Engineer: The target is a type II toxin-antitoxin system VapC family toxin from Gemmataceae: MLYLLDTDTFSLYLRGHLKVLGQVINHPASDLAVPIISVEELWSGWWTATRQAKSTGQAAYAYDQLTGTINELKNWLVVSFPDPAILRYHGLQRQKLNIGGNDLKIAAIALELSAVVVTRNTRDFGRVAGLALEDWSQ

The starting nanobody, numbered sequentially along its chain, is: QVQLQESGGGLVQAGGSLRLSCAGSGRISDFSILAWFRQAPGKEREFVSSIRRIRDQIVYRDSVKGRFTIARDNAANAVYLQMNSLKPEDTAVYYCAAVEGGAGYKYWGQGTQVTVSS

In silico complex, binder last:
Amino acid sequence: MLYLLDTDTFSLYLRGHLKVLGQVINHPASDLAVPIISVEELWSGWWTATRQAKSTGQAAYAYDQLTGTINELKNWLVVSFPDPAILRYHGLQRQKLNIGGNDLKIAAIALELSAVVVTRNTRDFGRVAGLALEDWSQ
Amino acid sequence: QVQLQESGGGLVQAGGSLRLSCAGSGRISDFSILAWFRQAPGKEREFVSSIRRIRDQIVYRDSVKGRFTIARDNAANAVYLQMNSLKPEDTAVYYCAAVEGGAGYKYWGQGTQVTVSS
């Protein structure tokens, strides 16, 4: 069973959240993945922080966070957003589920892979029919 | 393939101390995460503590925070769990785990029994 960690859950892992960390350690590497959408979100966040830094300390911190994220990802399976998932995402958009665009892309990838989305936002993801969900923060 | 071996378990009175050690056939400095888990009879294996290579991020289960200390010794090629102020609820088999990267390959030790009598 493949577990696809959303951006929030992967961020909790990076910060050492007790329950998330324990779950990641307890699952074989072959069962764990991060969607490219989450990598994109994390990159964008730290990229913005580097541009907005007002001191050498703030700049160093932002670059260190970016470096740490990249070094962590070296040993993660990162799942792409291919044509079939993009088509599914467009179909989900037409359903007007009131779910953020990036979350909907993650859901589309998970449906194509028959993966479980690991998220704290079970309310929003729960609006997607046929999507398996878990919350590893509990 | 890395092999992990725990030691230092035993029987101890409540309020006492034990130090667990975990040694491996590989270099522990190569692992991104070194961790301790425990499993009491009839219960699921639970996270106790970890130390991450990057920035030496240390995490403790709330119930052991302040009583247990994880430490890494790269020169001795070992990770330790110092357990102080032990309670009967700490009774379990303690397992060492090592992770080769974030979601990388996981290695588990055979476990060492810790029994805390009241």

Analyst: All structures and binding outcomes here are computed predictions, not measurements.

Engineer: What does E to P at position 100 do?

Analyst: The binder's E100, in CDR3, has no consistent contact with the target. Predicted affinity falls sharply, and no reliable binding mode emerges. Proline restricts the backbone, so it may distort the loop.

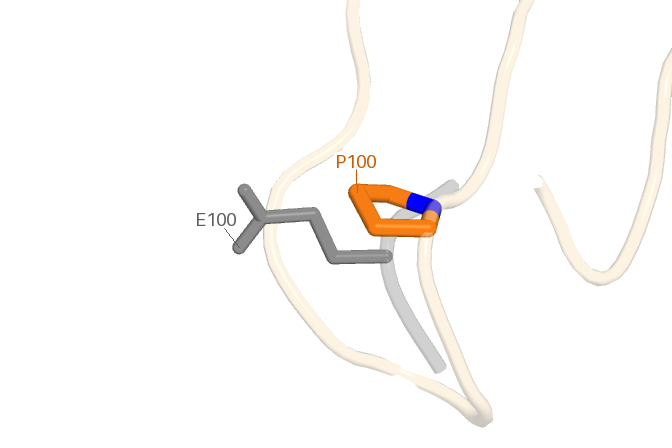
The E to P change at position 100, with the old side chain gray and the new one orange; target residues, blue in close-ups, are too distant to appear here. Here and below, any dashes link polar atoms that lie close in one sampled model; the text counts only contacts that most of the models share.

Engineer: And Y to E at position 105?

Analyst: Y105, also in CDR3, only grazes the target's A29. The change is predicted to improve binding, and this becomes the working design. Glutamate also just grazes A29, but the binder's A103 gains a backbone-to-backbone hydrogen bond with the target's N75. The benefit may come from how the loop settles.

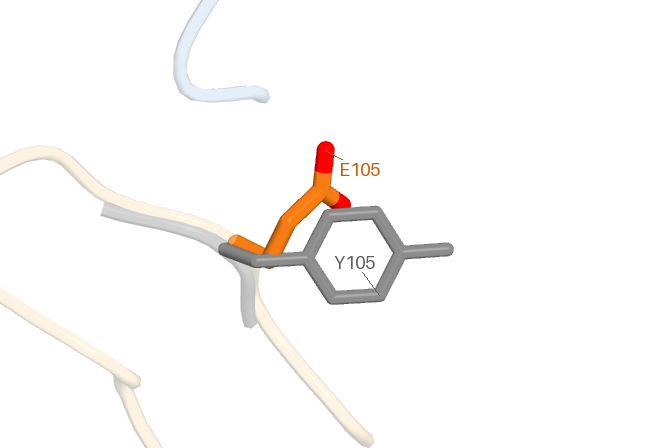
The Y to E change at position 105, with no target residue near enough to draw.

Engineer: What about R to M at position 52?

Analyst: R52, in CDR2, hydrogen-bonds to the backbone of the target's Y13 and L14 and rests against Y13. Predicted affinity drops steeply. Methionine lies against Y13 and L21, and the binder's I54 and R55 gain contacts, but these apparently cannot replace arginine's hydrogen bonds.

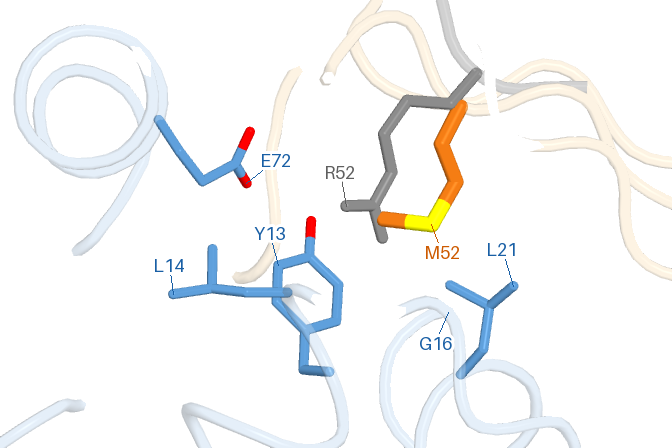
The R to M change at position 52, near target Y13, L14 and L21.

Engineer: How does K to D at position 106 fare?

Analyst: K106, in CDR3, lies against the target's I25 and hydrogen-bonds to the backbone of its H27. The change is predicted to impair binding severely, leaving the placement uncertain. Aspartate probably fails because it is short and cannot donate a hydrogen bond to a backbone carbonyl.

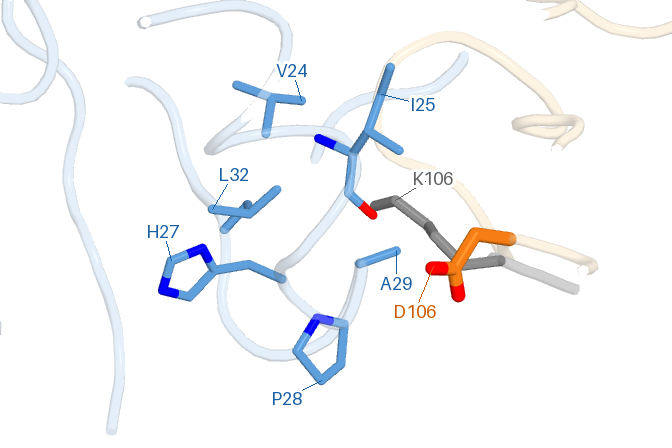
The K to D change at position 106, near target V24, I25 and H27.

Engineer: Suppose R to M at position 52 comes with G to Y at position 102?

Analyst: R52 holds the target's backbone at Y13 and L14, while the backbone of G102, in CDR3, hydrogen-bonds to Y13. Predicted affinity falls a long way, with no dependable model of the complex. Methionine was already costly alone, so tyrosine's share is unclear.

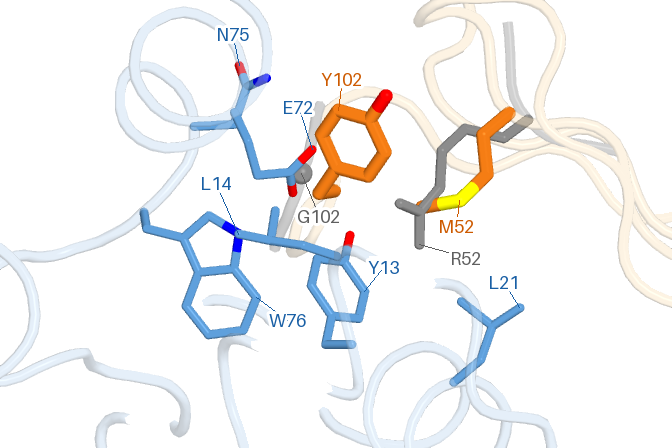
The changes R to M at position 52 and G to Y at position 102, near target Y13, L14, E72 and N75.

Engineer: What happens with S to Q at position 50?

Analyst: S50, in CDR2, makes only slight contact with the target's L21. There is a large fall in predicted affinity, and the binder finds no clear position. Glutamine may be too bulky for the space beside that leucine.

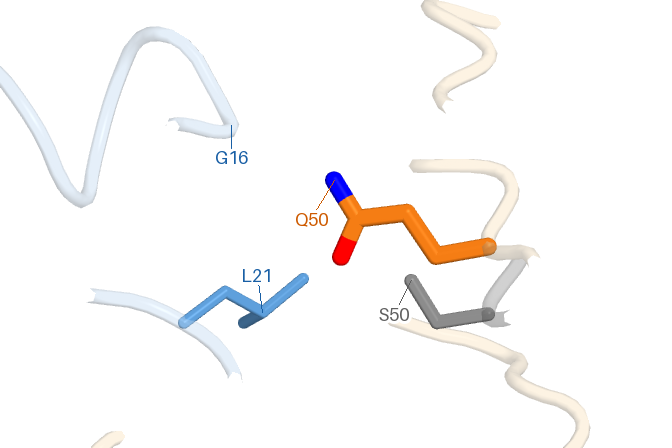
The S to Q change at position 50, near target G16 and L21.

Engineer: And S to P at position 50, with R to K at position 52?

Analyst: Serine brushes the target's L21, and arginine bonds to the backbone of Y13 and L14. Together the changes are predicted to impair binding greatly, and no trustworthy arrangement appears. Proline could disturb the strand, and lysine keeps the charge without arginine's broad hydrogen-bonding group. Either could be responsible.

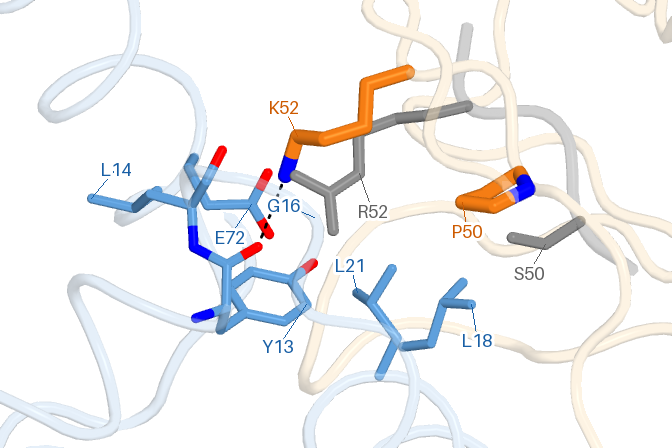
The changes S to P at position 50 and R to K at position 52, near target Y13, L14 and L21.

Engineer: What about Q to E at position 57?

Analyst: Q57, in CDR2, hydrogen-bonds to the backbone of the target's L14. Predicted affinity falls. Glutamate makes no lasting contact, and the binder's R52 loses its own bond to L14, though it gains a salt bridge with the target's E72. Binder I33 and A103 also lose contacts. The likely cause is that glutamate lacks the amide's hydrogen-bond donor.

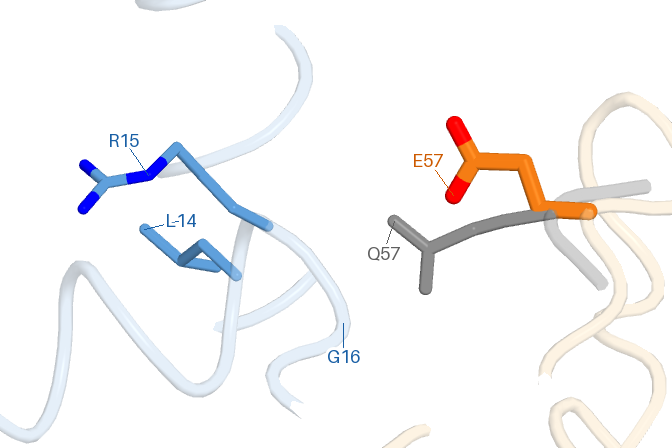
The Q to E change at position 57, near target L14, R15 and G16.

Engineer: How about R to F at position 55, V to L at position 59 and A to G at position 103?

Analyst: In CDR2, R55 skims the target's D64 and Q65, and V59 sits against G16, L18 and L21. A103 contacts the target's L32 and W76 and bonds to N75's backbone. Predicted affinity rises, making this the working design. F55 rests on Q65 and G68, L59 covers G16 and L18, and G103 lightly touches the area around N75 and W76. The binder's R52 adds a hydrogen bond to Y13 and a salt bridge with E72. The fit may be closer, but this variant cannot assign credit.

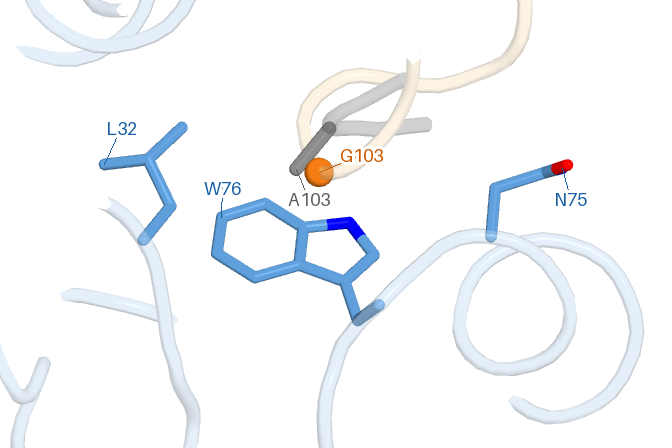
The A to G change at position 103, near target L32, N75 and W76.

Engineer: What does F to Y at position 55 do?

Analyst: F55 leans on the target's Q65 and G68. Predicted affinity is essentially unchanged, so phenylalanine stays. Tyrosine has no persistent contact, and the binder's R52 loses the salt bridge and some contact with Y13, while framework F47 reaches the target's G22. The lost contacts may be dispensable, or offset.

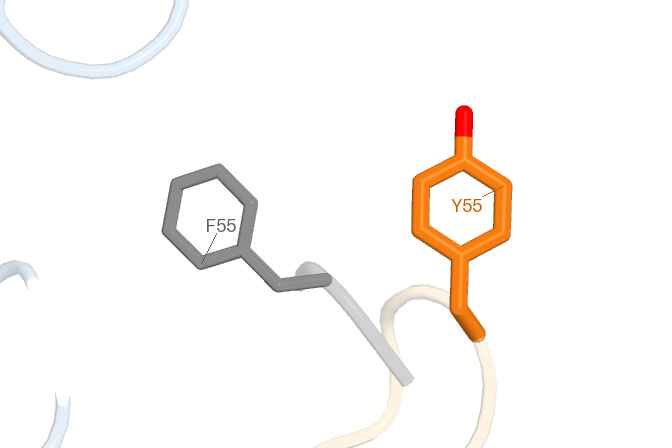
The F to Y change at position 55, with the old binder laid onto the new pose and no target residue near enough to draw.

Engineer: And R to E at position 52, with E to Y at position 100?

Analyst: R52 engages the target's Y13, L14 and E72, and E100's backbone now hydrogen-bonds to its N75. The pair is predicted to impair binding. E52 has no stable partner, Y100 merely brushes N75, and the binder's I54 loses contacts, although R45 and F47 gain some. Losing arginine's donors and putting a negative charge near E72 is a plausible cause, though not isolated here.

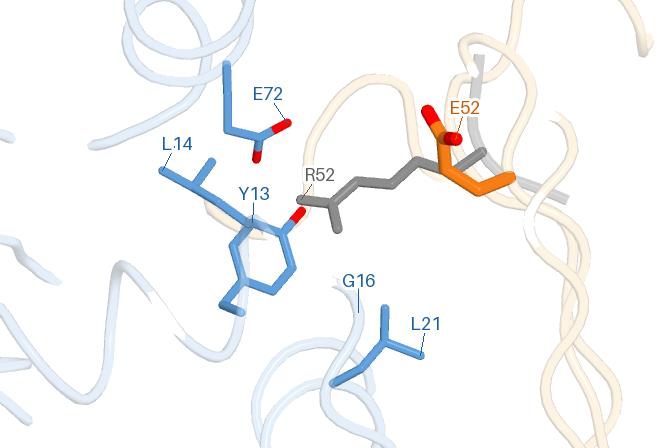
The R to E change at position 52, near target Y13, L14 and E72.

Engineer: What about K to F at position 106?

Analyst: K106 now bonds to the backbone of the target's V24 and H27 and lies along I25 and H27. Predicted affinity plunges, and the docking becomes uncertain. Phenylalanine offers nonpolar surface but no donor, which, as with aspartate, suggests that lysine's amino group matters.

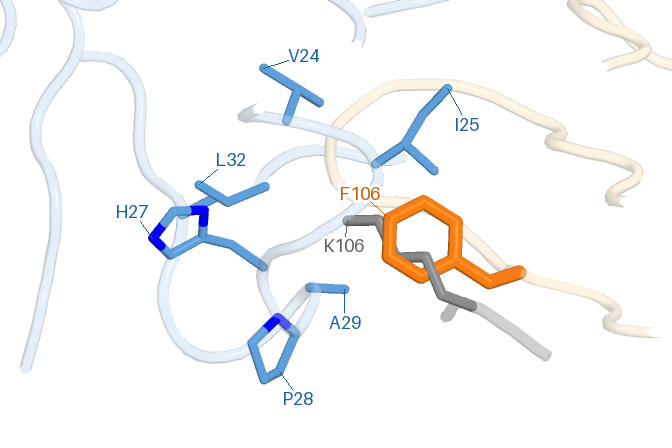
The K to F change at position 106, near target V24, I25 and H27.

Engineer: Take L to F at position 59, G to D at position 102 and E to Y at position 105. What follows?

Analyst: L59 covers the target's G16 and L18, G102's backbone bonds to Y13 and E72, and E105 grazes A29. The combination is predicted to impair binding heavily, with no convincing complex. It undoes the favorable change at 105, adds bulk at 59 and may place an acid beside E72. Their effects cannot be separated.

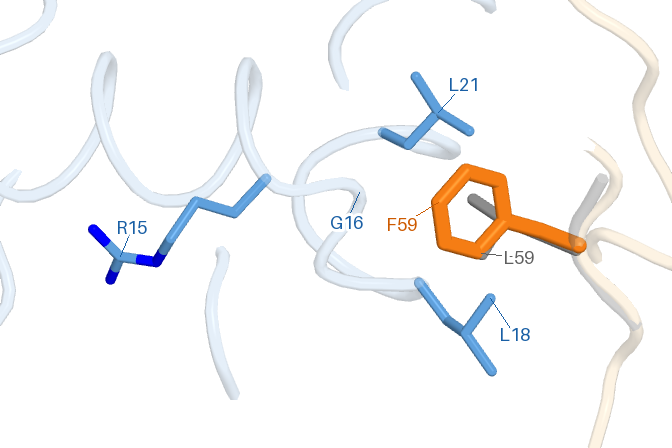
The L to F change at position 59, with the variant laid onto the earlier design's pose near target G16, L18 and L21.

Engineer: And F to V at position 55, with E to H at position 100?

Analyst: F55 contacts the target's Q65 and G68, and E100's backbone bonds to N75. Predicted affinity rises, and both changes enter the working design. V55 has no regular contact and H100 only skims N75. In the framework, R45 gains a backbone hydrogen bond to the target's N26 and F47 meets G22, while R52 loses its salt bridge. Similar framework gains accompanied an earlier predicted loss, so contacts alone do not explain this result.

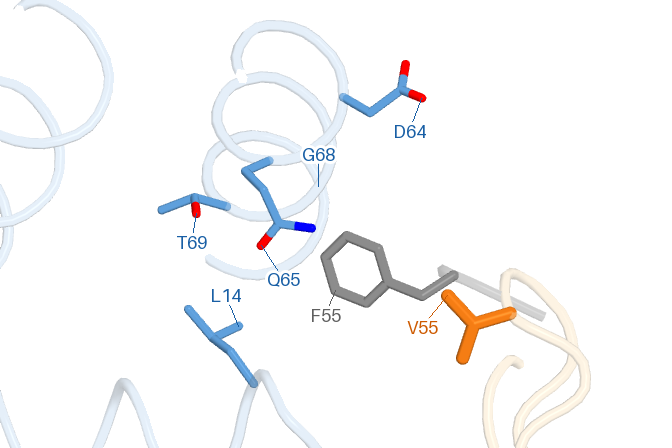
The F to V change at position 55, near target D64, Q65 and G68.

Engineer: What does G to A at position 103 do?

Analyst: G103 lightly touches a patch that includes the target's L32, N75 and W76. Predicted affinity falls sharply, even though alanine settles against L32 and W76. The contacts don't account for the loss. Perhaps the loop needs glycine's backbone freedom, which would suggest that glycine helped when it first came in.

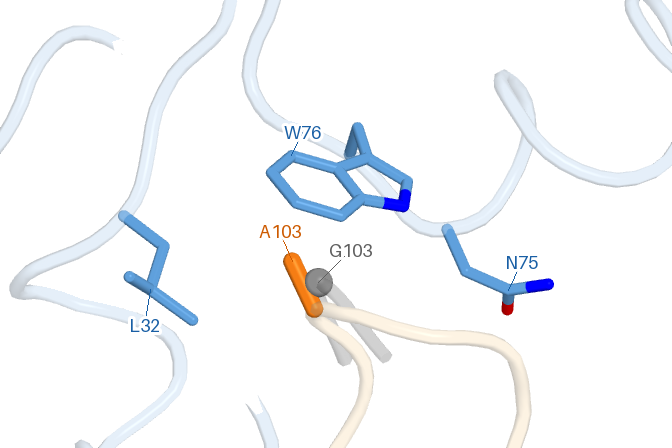
The G to A change at position 103, near target L32, N75 and W76.

Engineer: How about L to W at position 59, A to G at position 97 and G to D at position 102?

Analyst: L59 rests on the target's G16 and L18, A97 at the base of CDR3 brushes I25, and G102's backbone bonds to Y13 and E72. These changes are predicted to impair binding severely, and no credible placement remains. Crowding at 59 or 102, or a loosened loop base, could each contribute.

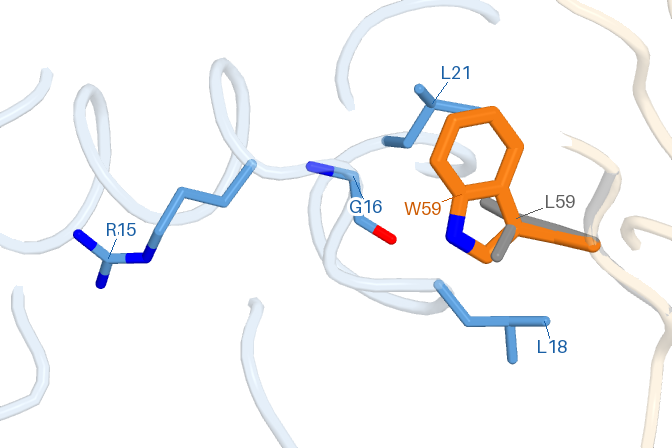
The L to W change at position 59, with the variant laid onto the earlier design's pose near target G16, L18 and L21.

Engineer: And R to S at position 52?

Analyst: R52 still hydrogen-bonds to the backbone of the target's Y13 and L14. Predicted affinity falls. Serine keeps no steady hold, probably because it is too short to reach that backbone.

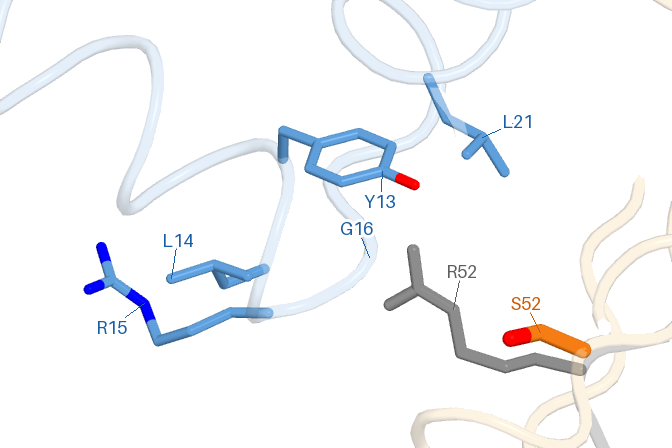
The R to S change at position 52, near target Y13, L14 and R15.

Engineer: Which design comes out best?

Analyst: The working design carrying V55, L59, H100, G103 and E105. Its predicted affinity is far above the start's, and its interface is modelled with confidence: QVQLQESGGGLVQAGGSLRLSCAGSGRISDFSILAWFRQAPGKEREFVSSIRRIVDQILYRDSVKGRFTIARDNAANAVYLQMNSLKPEDTAVYYCAAVHGGGGEKYWGQGTQVTVSS

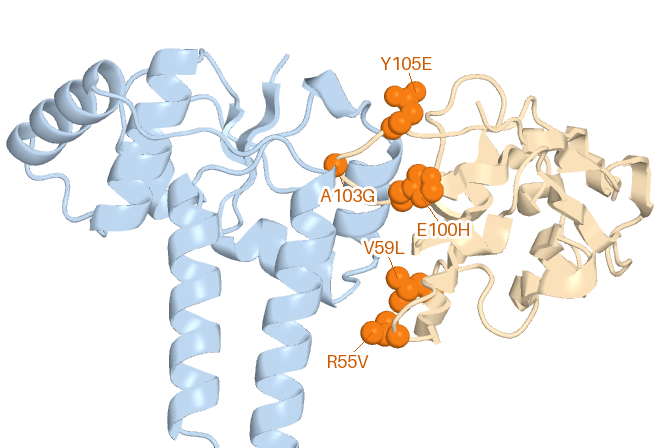
The whole final complex, with the target pale blue, the binder pale orange and side chains that differ from the start as orange spheres.

Engineer: What does this target want from a binder?

Analyst: The predictions favor long hydrogen-bond donors that reach its backbone: binder R52 to Y13 and L14, Q57 to R15, and K106 to V24 and H27. They retain a nonpolar face, with binder F37, F47, L59 and W108 covering the target's G16, L18, L21, G22 and I25, and R45 bonding to N26 alongside.

They also favor a glycine-rich CDR3, with G102 and G104 making backbone hydrogen bonds to the target's Y13, E72 and N75, and G103 between them. Glutamate is preferred to tyrosine at 105, while 55 needs no steady contact.

They argue against replacing R52 or K106, and against glutamate at 57, glutamine at 50, proline at 100 and alanine at 103. Aromatics at 59 and side chains at 102 look risky too, but appear only alongside other changes.